Interviewer: The target is a ricin B lectin domain-containing protein from Sphingomonas, possibly just one domain of it.

Target sequence: MLAASANAATITLKAGDYGAAGLACDEQPNASTMSFDGRSFSYAHASNCTDMITKKQAGVMTVVETCRAAGDGSPTHPDTQTFNLRQNGSDRFTLIKARSAMTFRRCGPLGYFNKH

Starting minibinder sequence: DENKGTILIFVPLEEEDLKNLSEKERKEKAKELAKKNFSEQLEDFEVKDVDPNEDPELKGVYNVLFRKKKKQ

Predicted structure:
């Protein structure tokens, strides 16, 4: 069940740089950005991540993510966290953390936010 | 119009909180949960409004609206 579910459910977001839906793309603080390369997310503070979908129910995916580097690529101890994700199309998603949720939208191709 | 440049966080409160807390206390708890769960994203933001969600299917959910802090 667990392994089969991971292969049957995938994140189908368009690859790119994502930011908070209510902010203009040039007004995103680093902490409100997430990059998706077509397979896994990365962050201003964390990279070399592997995302495994362990469950999908009612349109919500449970993602177990392990990141093994800092945002600059320097290796770190593996850090694993779990979050819930709902896609709102190919260029928007809602990140659900415990008892709260926030919506993100695509701002541009991978590297869009590197102008910081 | 008033929501430009904002981050909106949805916070469902638990049934026990809805039973036992006043509206003022519910709003304060929703604010604190949003700050806790999205503290990194909200570093330069302050709460503008906290209101119950008006969608009947989302009873008990609070909308916590954040706006960028004003400088000086």
């Amino acid at each position: 069940m667990l392994a089969a579910s991971a292969n049957a459910a995938t994140i189908t977001l368009k690859a790119g740089d994502y930011g908070a839906a209510g902010l203009a793309c040039d007004e995103q603080p680093n902490a409100s950005t997430m990059s998706f390369d077509g397979r896994s997310f990365s962050y201003a503070h964390a990279s070399n991540c592997t995302d495994m979908i362990t469950k999908k129910q009612a349109g919500v995916m449970t993602v177990v993510e392990t990141c093994r580097a800092a945002g600059d690529g320097s290796p770190t101890h593996p850090d694993t966290q779990t979050f819930n994700l709902r896609q709102n199309g190919s260029d928007r998603f809602t990140l659900i953390k415990a008892r709260s949720a926030m919506t993100f939208r695509r701002c541009g191709p991978l590297g869009y936010f590197n102008k910081h | 119009d008033e929501n430009k440049g904002t981050i909106l966080i949805f916070v469902p409160l638990e049934e026990e909180d809805l039973k036992n807390l006043s509206e003022k206390e519910r709003k304060e708890k929703a604010k604190e949960l949003a700050k806790k769960n999205f503290s990194e994203q909200l570093e330069d933001f302050e709460v503008k409004d906290v209101d119950p969600n008006e969608d009947p299917e989302l009873k008990g959910v609070y909308n916590v609206l954040f706006r960028k802090k004003k400088k000086q």

Designer: All the structures and binding changes here are computed predictions, not observations.

Interviewer: The starting binder is our template. What does K4I+F45H do?

Designer: The modelled interaction gets weaker. The binder's loop residue Lys4 only grazes the target's Gly22, while Phe45, on its second strand, rests against the target's Leu23. Histidine may be too polar there, but the variant has no reliable placement, and the edits can't be separated.

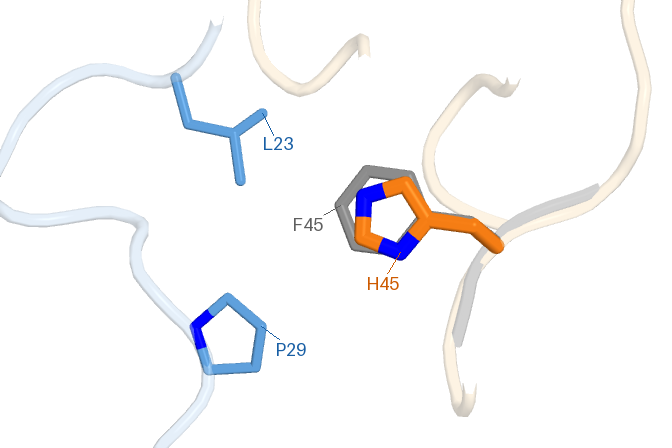
F45H overlaid on the template's pose by target Leu23 and Pro29, with the old side chain gray, the new one orange and target residues blue. Here and below, any dashes link polar atoms that lie close in one sampled model; a bond that most other predictions lack is treated as absent in the text.

Interviewer: And N37L+F45I?

Designer: This pair weakens the modelled interaction and leaves the pose uncertain. Asn37, on the binder's second helix, hydrogen-bonds to the target's Ser100, which a leucine side chain cannot do. Isoleucine also replaces the ring against Leu23, so either edit could matter.

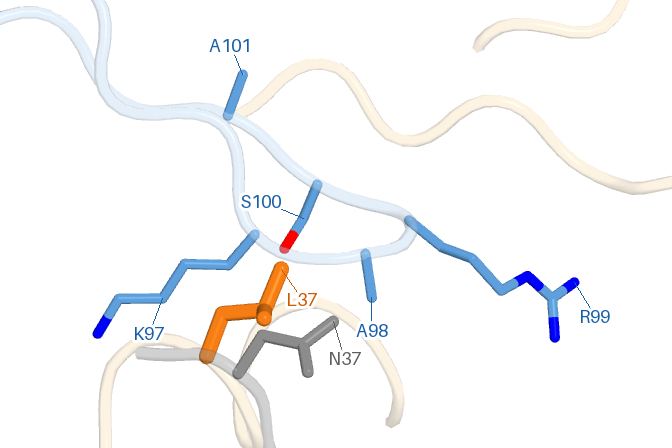
N37L overlaid on the template's pose, beside target residues Lys97 through Ala101.

Interviewer: What about L8M+I9T, in the binder's first strand?

Designer: The modelled interaction is weaker, with no dependable pose. Leu8 only brushes the target's Ala101 and Met102, whereas Ile9 sits against Met102. Smaller, polar threonine may cover that methionine poorly, though it isn't tested alone.

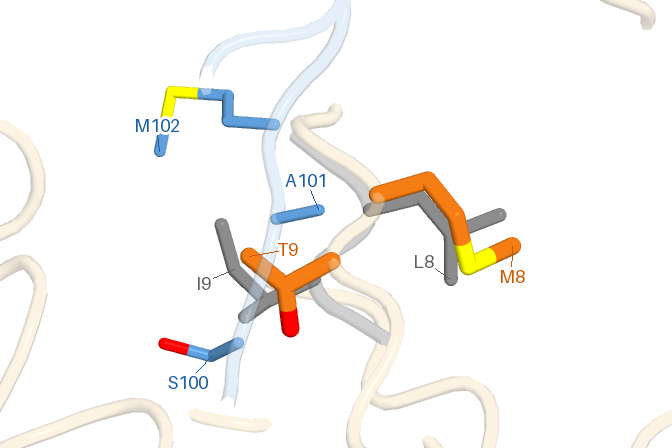
I9T and L8M with target Ser100, Ala101 and Met102.

Interviewer: How does G5L+I9L+Q41R fare?

Designer: It gives a weaker modelled interaction. In the template, Gly5 shares a backbone hydrogen bond with the target's Gly22, Ile9 meets Met102, and the helix residue Gln41 lies against Ala31, Ser32 and Met102. The variant's placement is too uncertain to show which change matters.

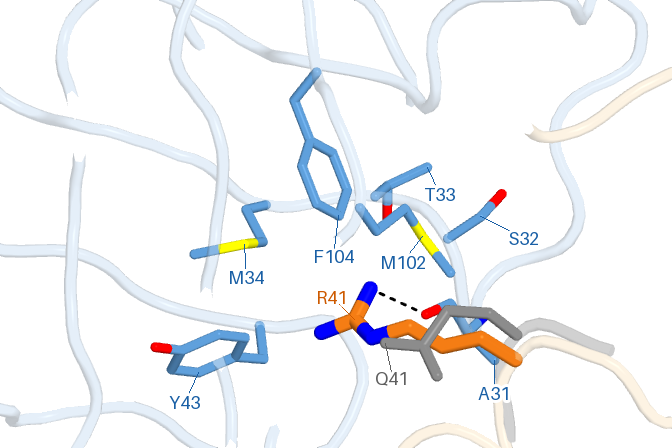
Q41R among target residues including Ala31, Ser32 and Met102.

Interviewer: And G5V alone?

Designer: The modelled interaction weakens, and no clear pose emerges. Glycine allows backbone shapes that bulkier residues resist, so the binder's loop may need it to pair with Gly22. That would fit the leucine variant too.

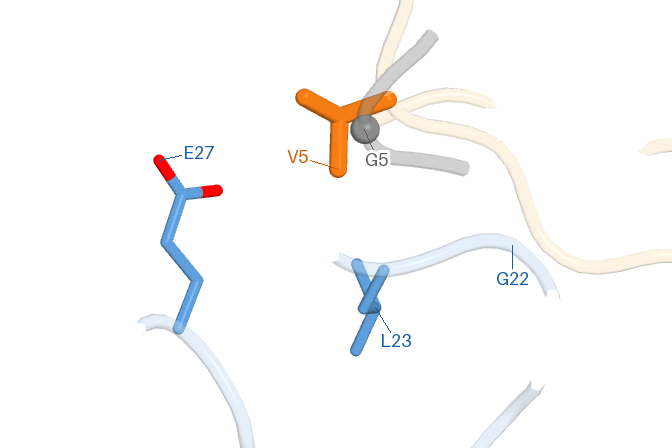
G5V near target Gly22, Leu23 and Glu27.

Interviewer: Next is I7L+V11L+F45Y.

Designer: The result is a weaker modelled interaction. Ile7, on the first strand, nestles against the target's hydrophobic Ala20, Leu23 and Met102. Val11 skims Arg99 and Ser100, and Phe45 meets Leu23. These are conservative swaps, but without a trustworthy pose I can't single one out.

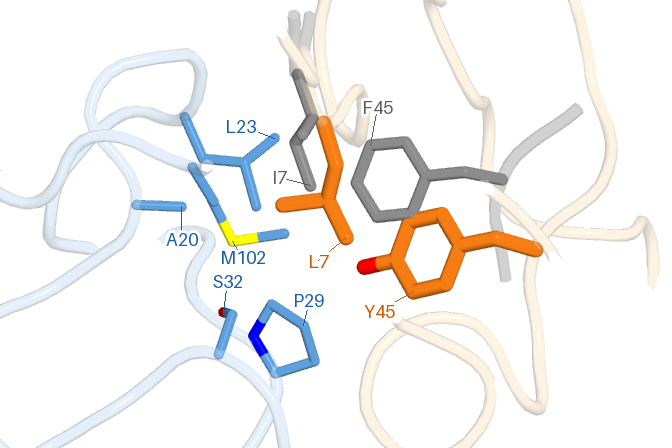
I7L and F45Y with target Ala20, Leu23, Pro29, Ser32 and Met102.

Interviewer: What happens with F38H?

Designer: The modelled interaction gets weaker, and the binder's position becomes unclear. Phe38 reaches from the second helix onto the target's Lys97, Ser100, Ala101 and Met102. A smaller, more polar ring probably covers that surface less well.

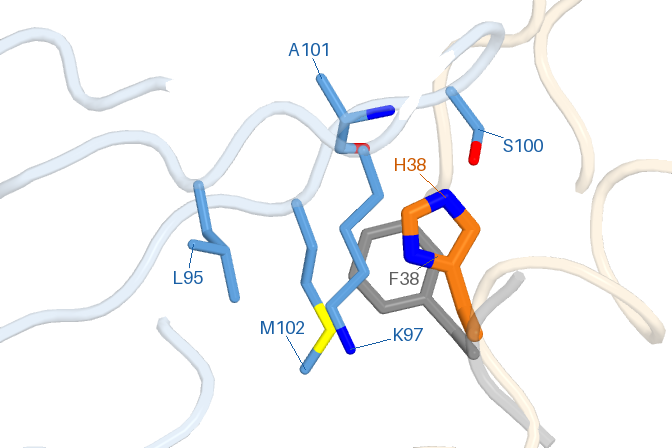
F38H overlaid on the template's pose, with target Leu95, Lys97, Ser100, Ala101 and Met102.

Interviewer: And T6L, in the binder's opening loop?

Designer: The modelled interaction is essentially unchanged. Thr6 makes a backbone hydrogen bond with Gly22, while leucine only brushes Gly22 and Leu23. That bond seems dispensable, and the template stays as it is.

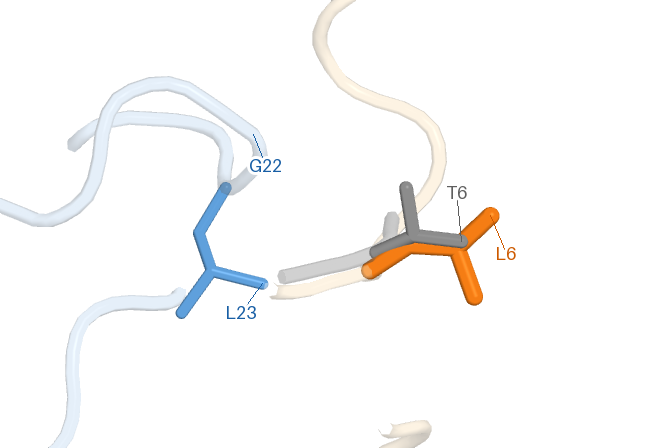
T6L beside target Gly22 and Leu23.

Interviewer: What does F38L do?

Designer: It weakens the modelled interaction, with no settled pose. Leucine is hydrophobic but lacks the broad ring that spans Lys97 to Met102. Taken with histidine, this suggests that both size and nonpolar character count.

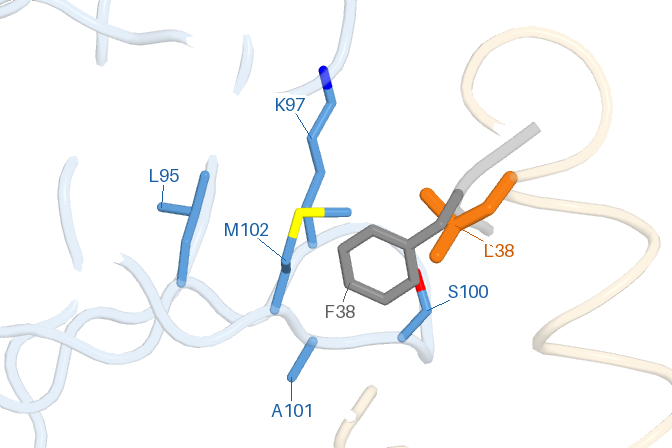
F38L with target Leu95, Lys97, Ser100, Ala101 and Met102.

Interviewer: And F10E, on the first strand?

Designer: The modelled interaction gets much stronger. Both residues make the same backbone hydrogen bond with the target's Ala101, and Thr6 loses its bond to Gly22, so the contacts don't explain the gain. Glutamate may suit the target's nearby, positively charged Arg86, though no salt bridge shows up. This becomes the template.

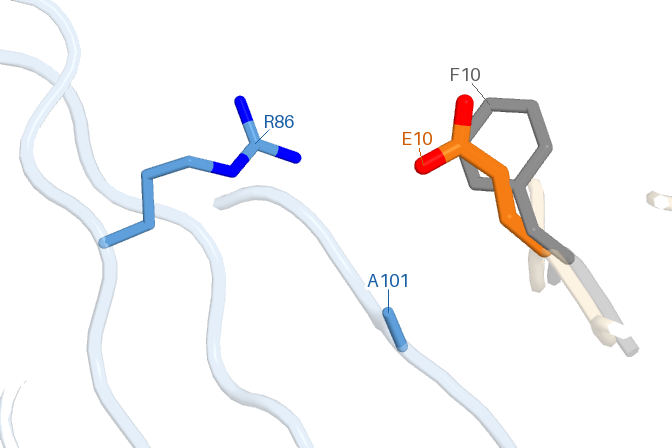
F10E with target Arg86 and Ala101.

Interviewer: On that template, what about N37K?

Designer: The modelled interaction weakens. Asn37 touches Lys97 and hydrogen-bonds to Ser100, and lysine trades both for contact with Ala98. The binder's Glu17-side helix also seems to shift: Asp17 loses its salt bridge to the target's Arg99, Glu14 stops resting on that arginine, and Lys29 is no longer near it. Extra positive charge probably sits badly beside Lys97 and Arg99.

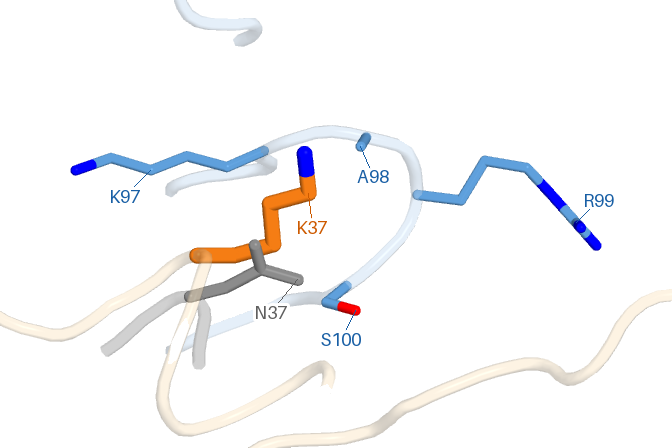
N37K with target Lys97, Ala98, Arg99 and Ser100.

Interviewer: How about E10Q+E14D?

Designer: Together they make the modelled interaction weaker. Gln10 keeps the backbone bond to Ala101 but has no charge. In the following loop, Asp14 keeps the salt bridge to Arg99 but, being shorter, no longer lies along it. Either loss could be responsible.

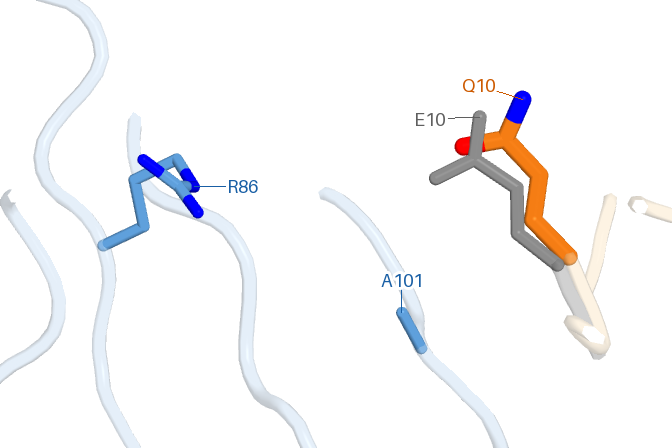
E10Q with target Arg86 and Ala101.

Interviewer: And E10Q+F38H?

Designer: The modelled interaction is much weaker, with no credible pose. In this template Phe38 also reaches the target's Leu95. Histidine there was unfavorable before, and removing Glu10's charge may add to the cost.

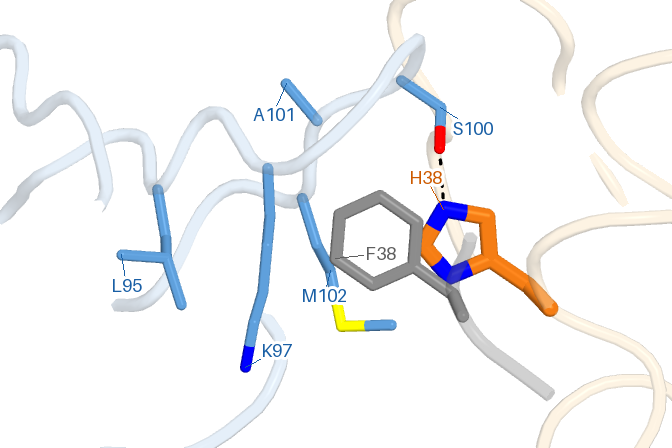
F38H with target Leu95, Lys97, Ser100, Ala101 and Met102.

Interviewer: What does I7L do by itself?

Designer: It weakens the modelled interaction sharply. Isoleucine touches Ala20, Leu23 and Met102, but leucine keeps only Leu23, and Gly5 loses its backbone bond to Gly22. The two side chains are the same size, so shape is the likely cause. Isoleucine branches closer to the backbone, which also suits a strand.

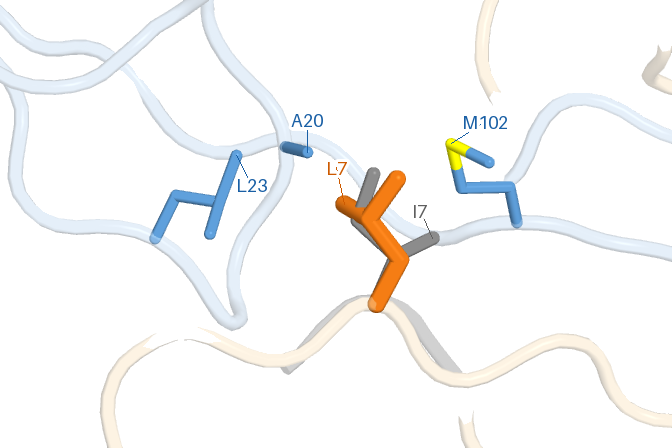
I7L with target Ala20, Leu23 and Met102.

Interviewer: Then P12E+F38D+F45W?

Designer: The modelled interaction gets far weaker, and the placement is unreliable. Pro12 only skims Arg99 and Ser100, while Phe45 now rests on Leu23 and Pro29. I suspect the charged aspartate replacing Phe38 on a largely nonpolar patch, but this round doesn't isolate it.

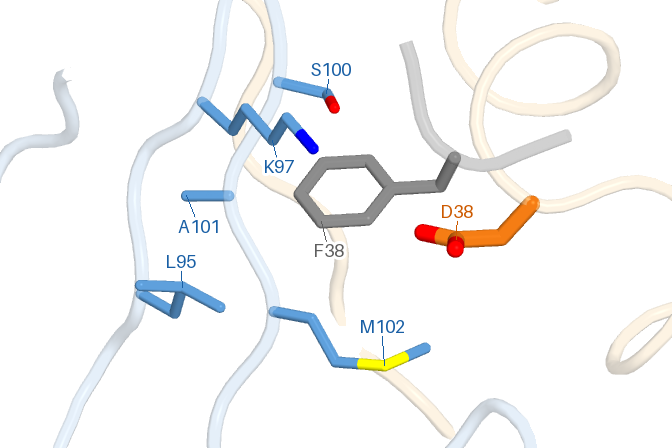
F38D with target Leu95, Lys97, Ser100, Ala101 and Met102.

Interviewer: What comes of P12A+D17E?

Designer: A stronger modelled interaction. Proline has no backbone NH to donate, whereas Ala12, in the first strand, hydrogen-bonds through its backbone to the target's Arg99. Glu17, on the first helix, keeps the salt bridge to Arg99, and Asn37 settles against Ser100. The new backbone bonding is a plausible cause, though the longer acid may help. Both edits enter the template.

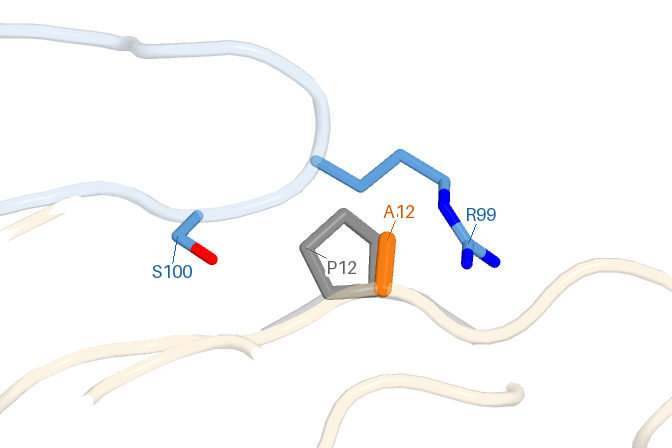
P12A beside target Arg99 and Ser100.

Interviewer: And I7L+E10D+E40R?

Designer: The modelled interaction gets weaker. Leu7 touches Leu23 and Met102 but misses Ala20, and Asp10 keeps the Ala101 backbone bond. On the second helix, Glu40 grazes the target's Ala31 and His45, while arginine leans on His45. Given its earlier showing, I7L is a suspect, but the other edits' effects are unknown.

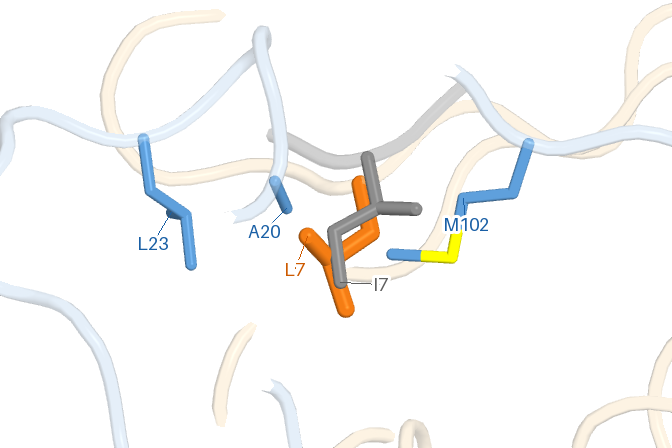
I7L with target Ala20, Leu23 and Met102.

Interviewer: What about N20K, on the first helix?

Designer: The modelled interaction stays about level. Neither asparagine nor lysine makes lasting contact with the target. Thr6 regains its backbone bond to Gly22 with no evident benefit, so the template is unchanged.

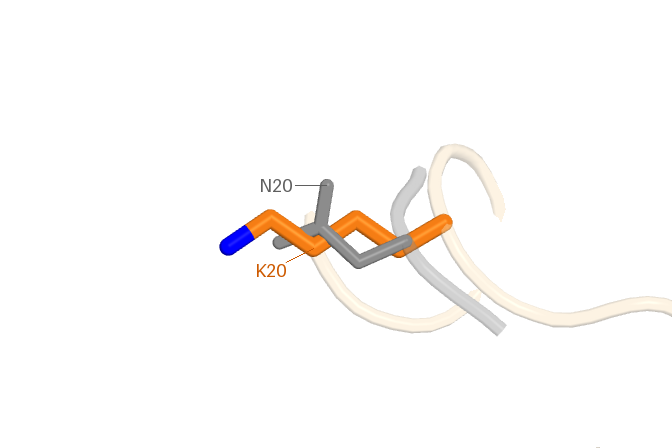
N20K, with no target residue close enough to draw.

Interviewer: And N3I+N20K+L65N?

Designer: The modelled interaction strengthens. In the opening loop, Asn3 grazes Gly22, and isoleucine brushes Leu23 as well. Positions 20 and 65, the latter on the third strand, make no lasting target contact before or after. Thr6 regains its Gly22 bond, while Ala12 loses some hydrogen bonding to Arg99 but keeps the backbone pairing. These contacts don't really explain the gain. N20K alone was neutral, which points toward the other edits or the combination. All three are kept.

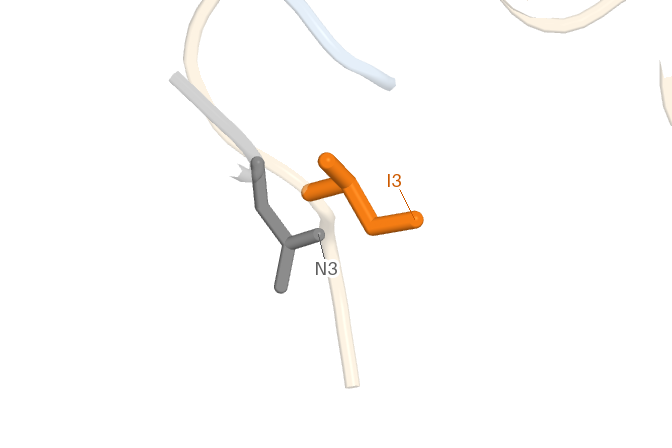
N3I, with no target residue close enough to draw.

Interviewer: Which design is best overall?

Designer: That one, carrying N3I+F10E+P12A+D17E+N20K+L65N. Its modelled interaction is much stronger than the starting binder's, and its interface is predicted with confidence.

Final sequence: DEIKGTILIEVALEEEELKKLSEKERKEKAKELAKKNFSEQLEDFEVKDVDPNEDPELKGVYNVNFRKKKKQ

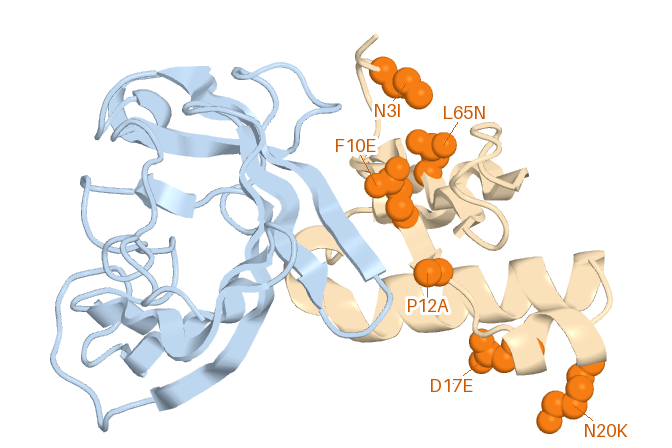
The whole final complex, with the target pale blue, the binder pale orange and side chains that differ from the start as orange spheres.

Interviewer: So what does this target want from a binder?

Designer: The predictions favor backbone pairing, from binder positions 10 and 12 to the target's Ala101 and Arg99, and from Gly5 to Gly22. That suggests keeping glycine at 5 and a residue with a free backbone NH, such as alanine, at 12.

They also favor closely fitted hydrophobic side chains: Ile7 against Ala20, Leu23 and Met102, and Phe38 across the patch from Leu95 to Met102. Ile9 and Phe45 extend that cover, though they were only changed alongside other edits. For the positively charged parts of the target, they favor glutamate at 10, acids at 14 and 17 to meet Arg99, and neutral Asn37 bonding to Ser100.

They argue against bulk at 5, leucine at 7, lysine at 37, and smaller or more polar side chains at 38.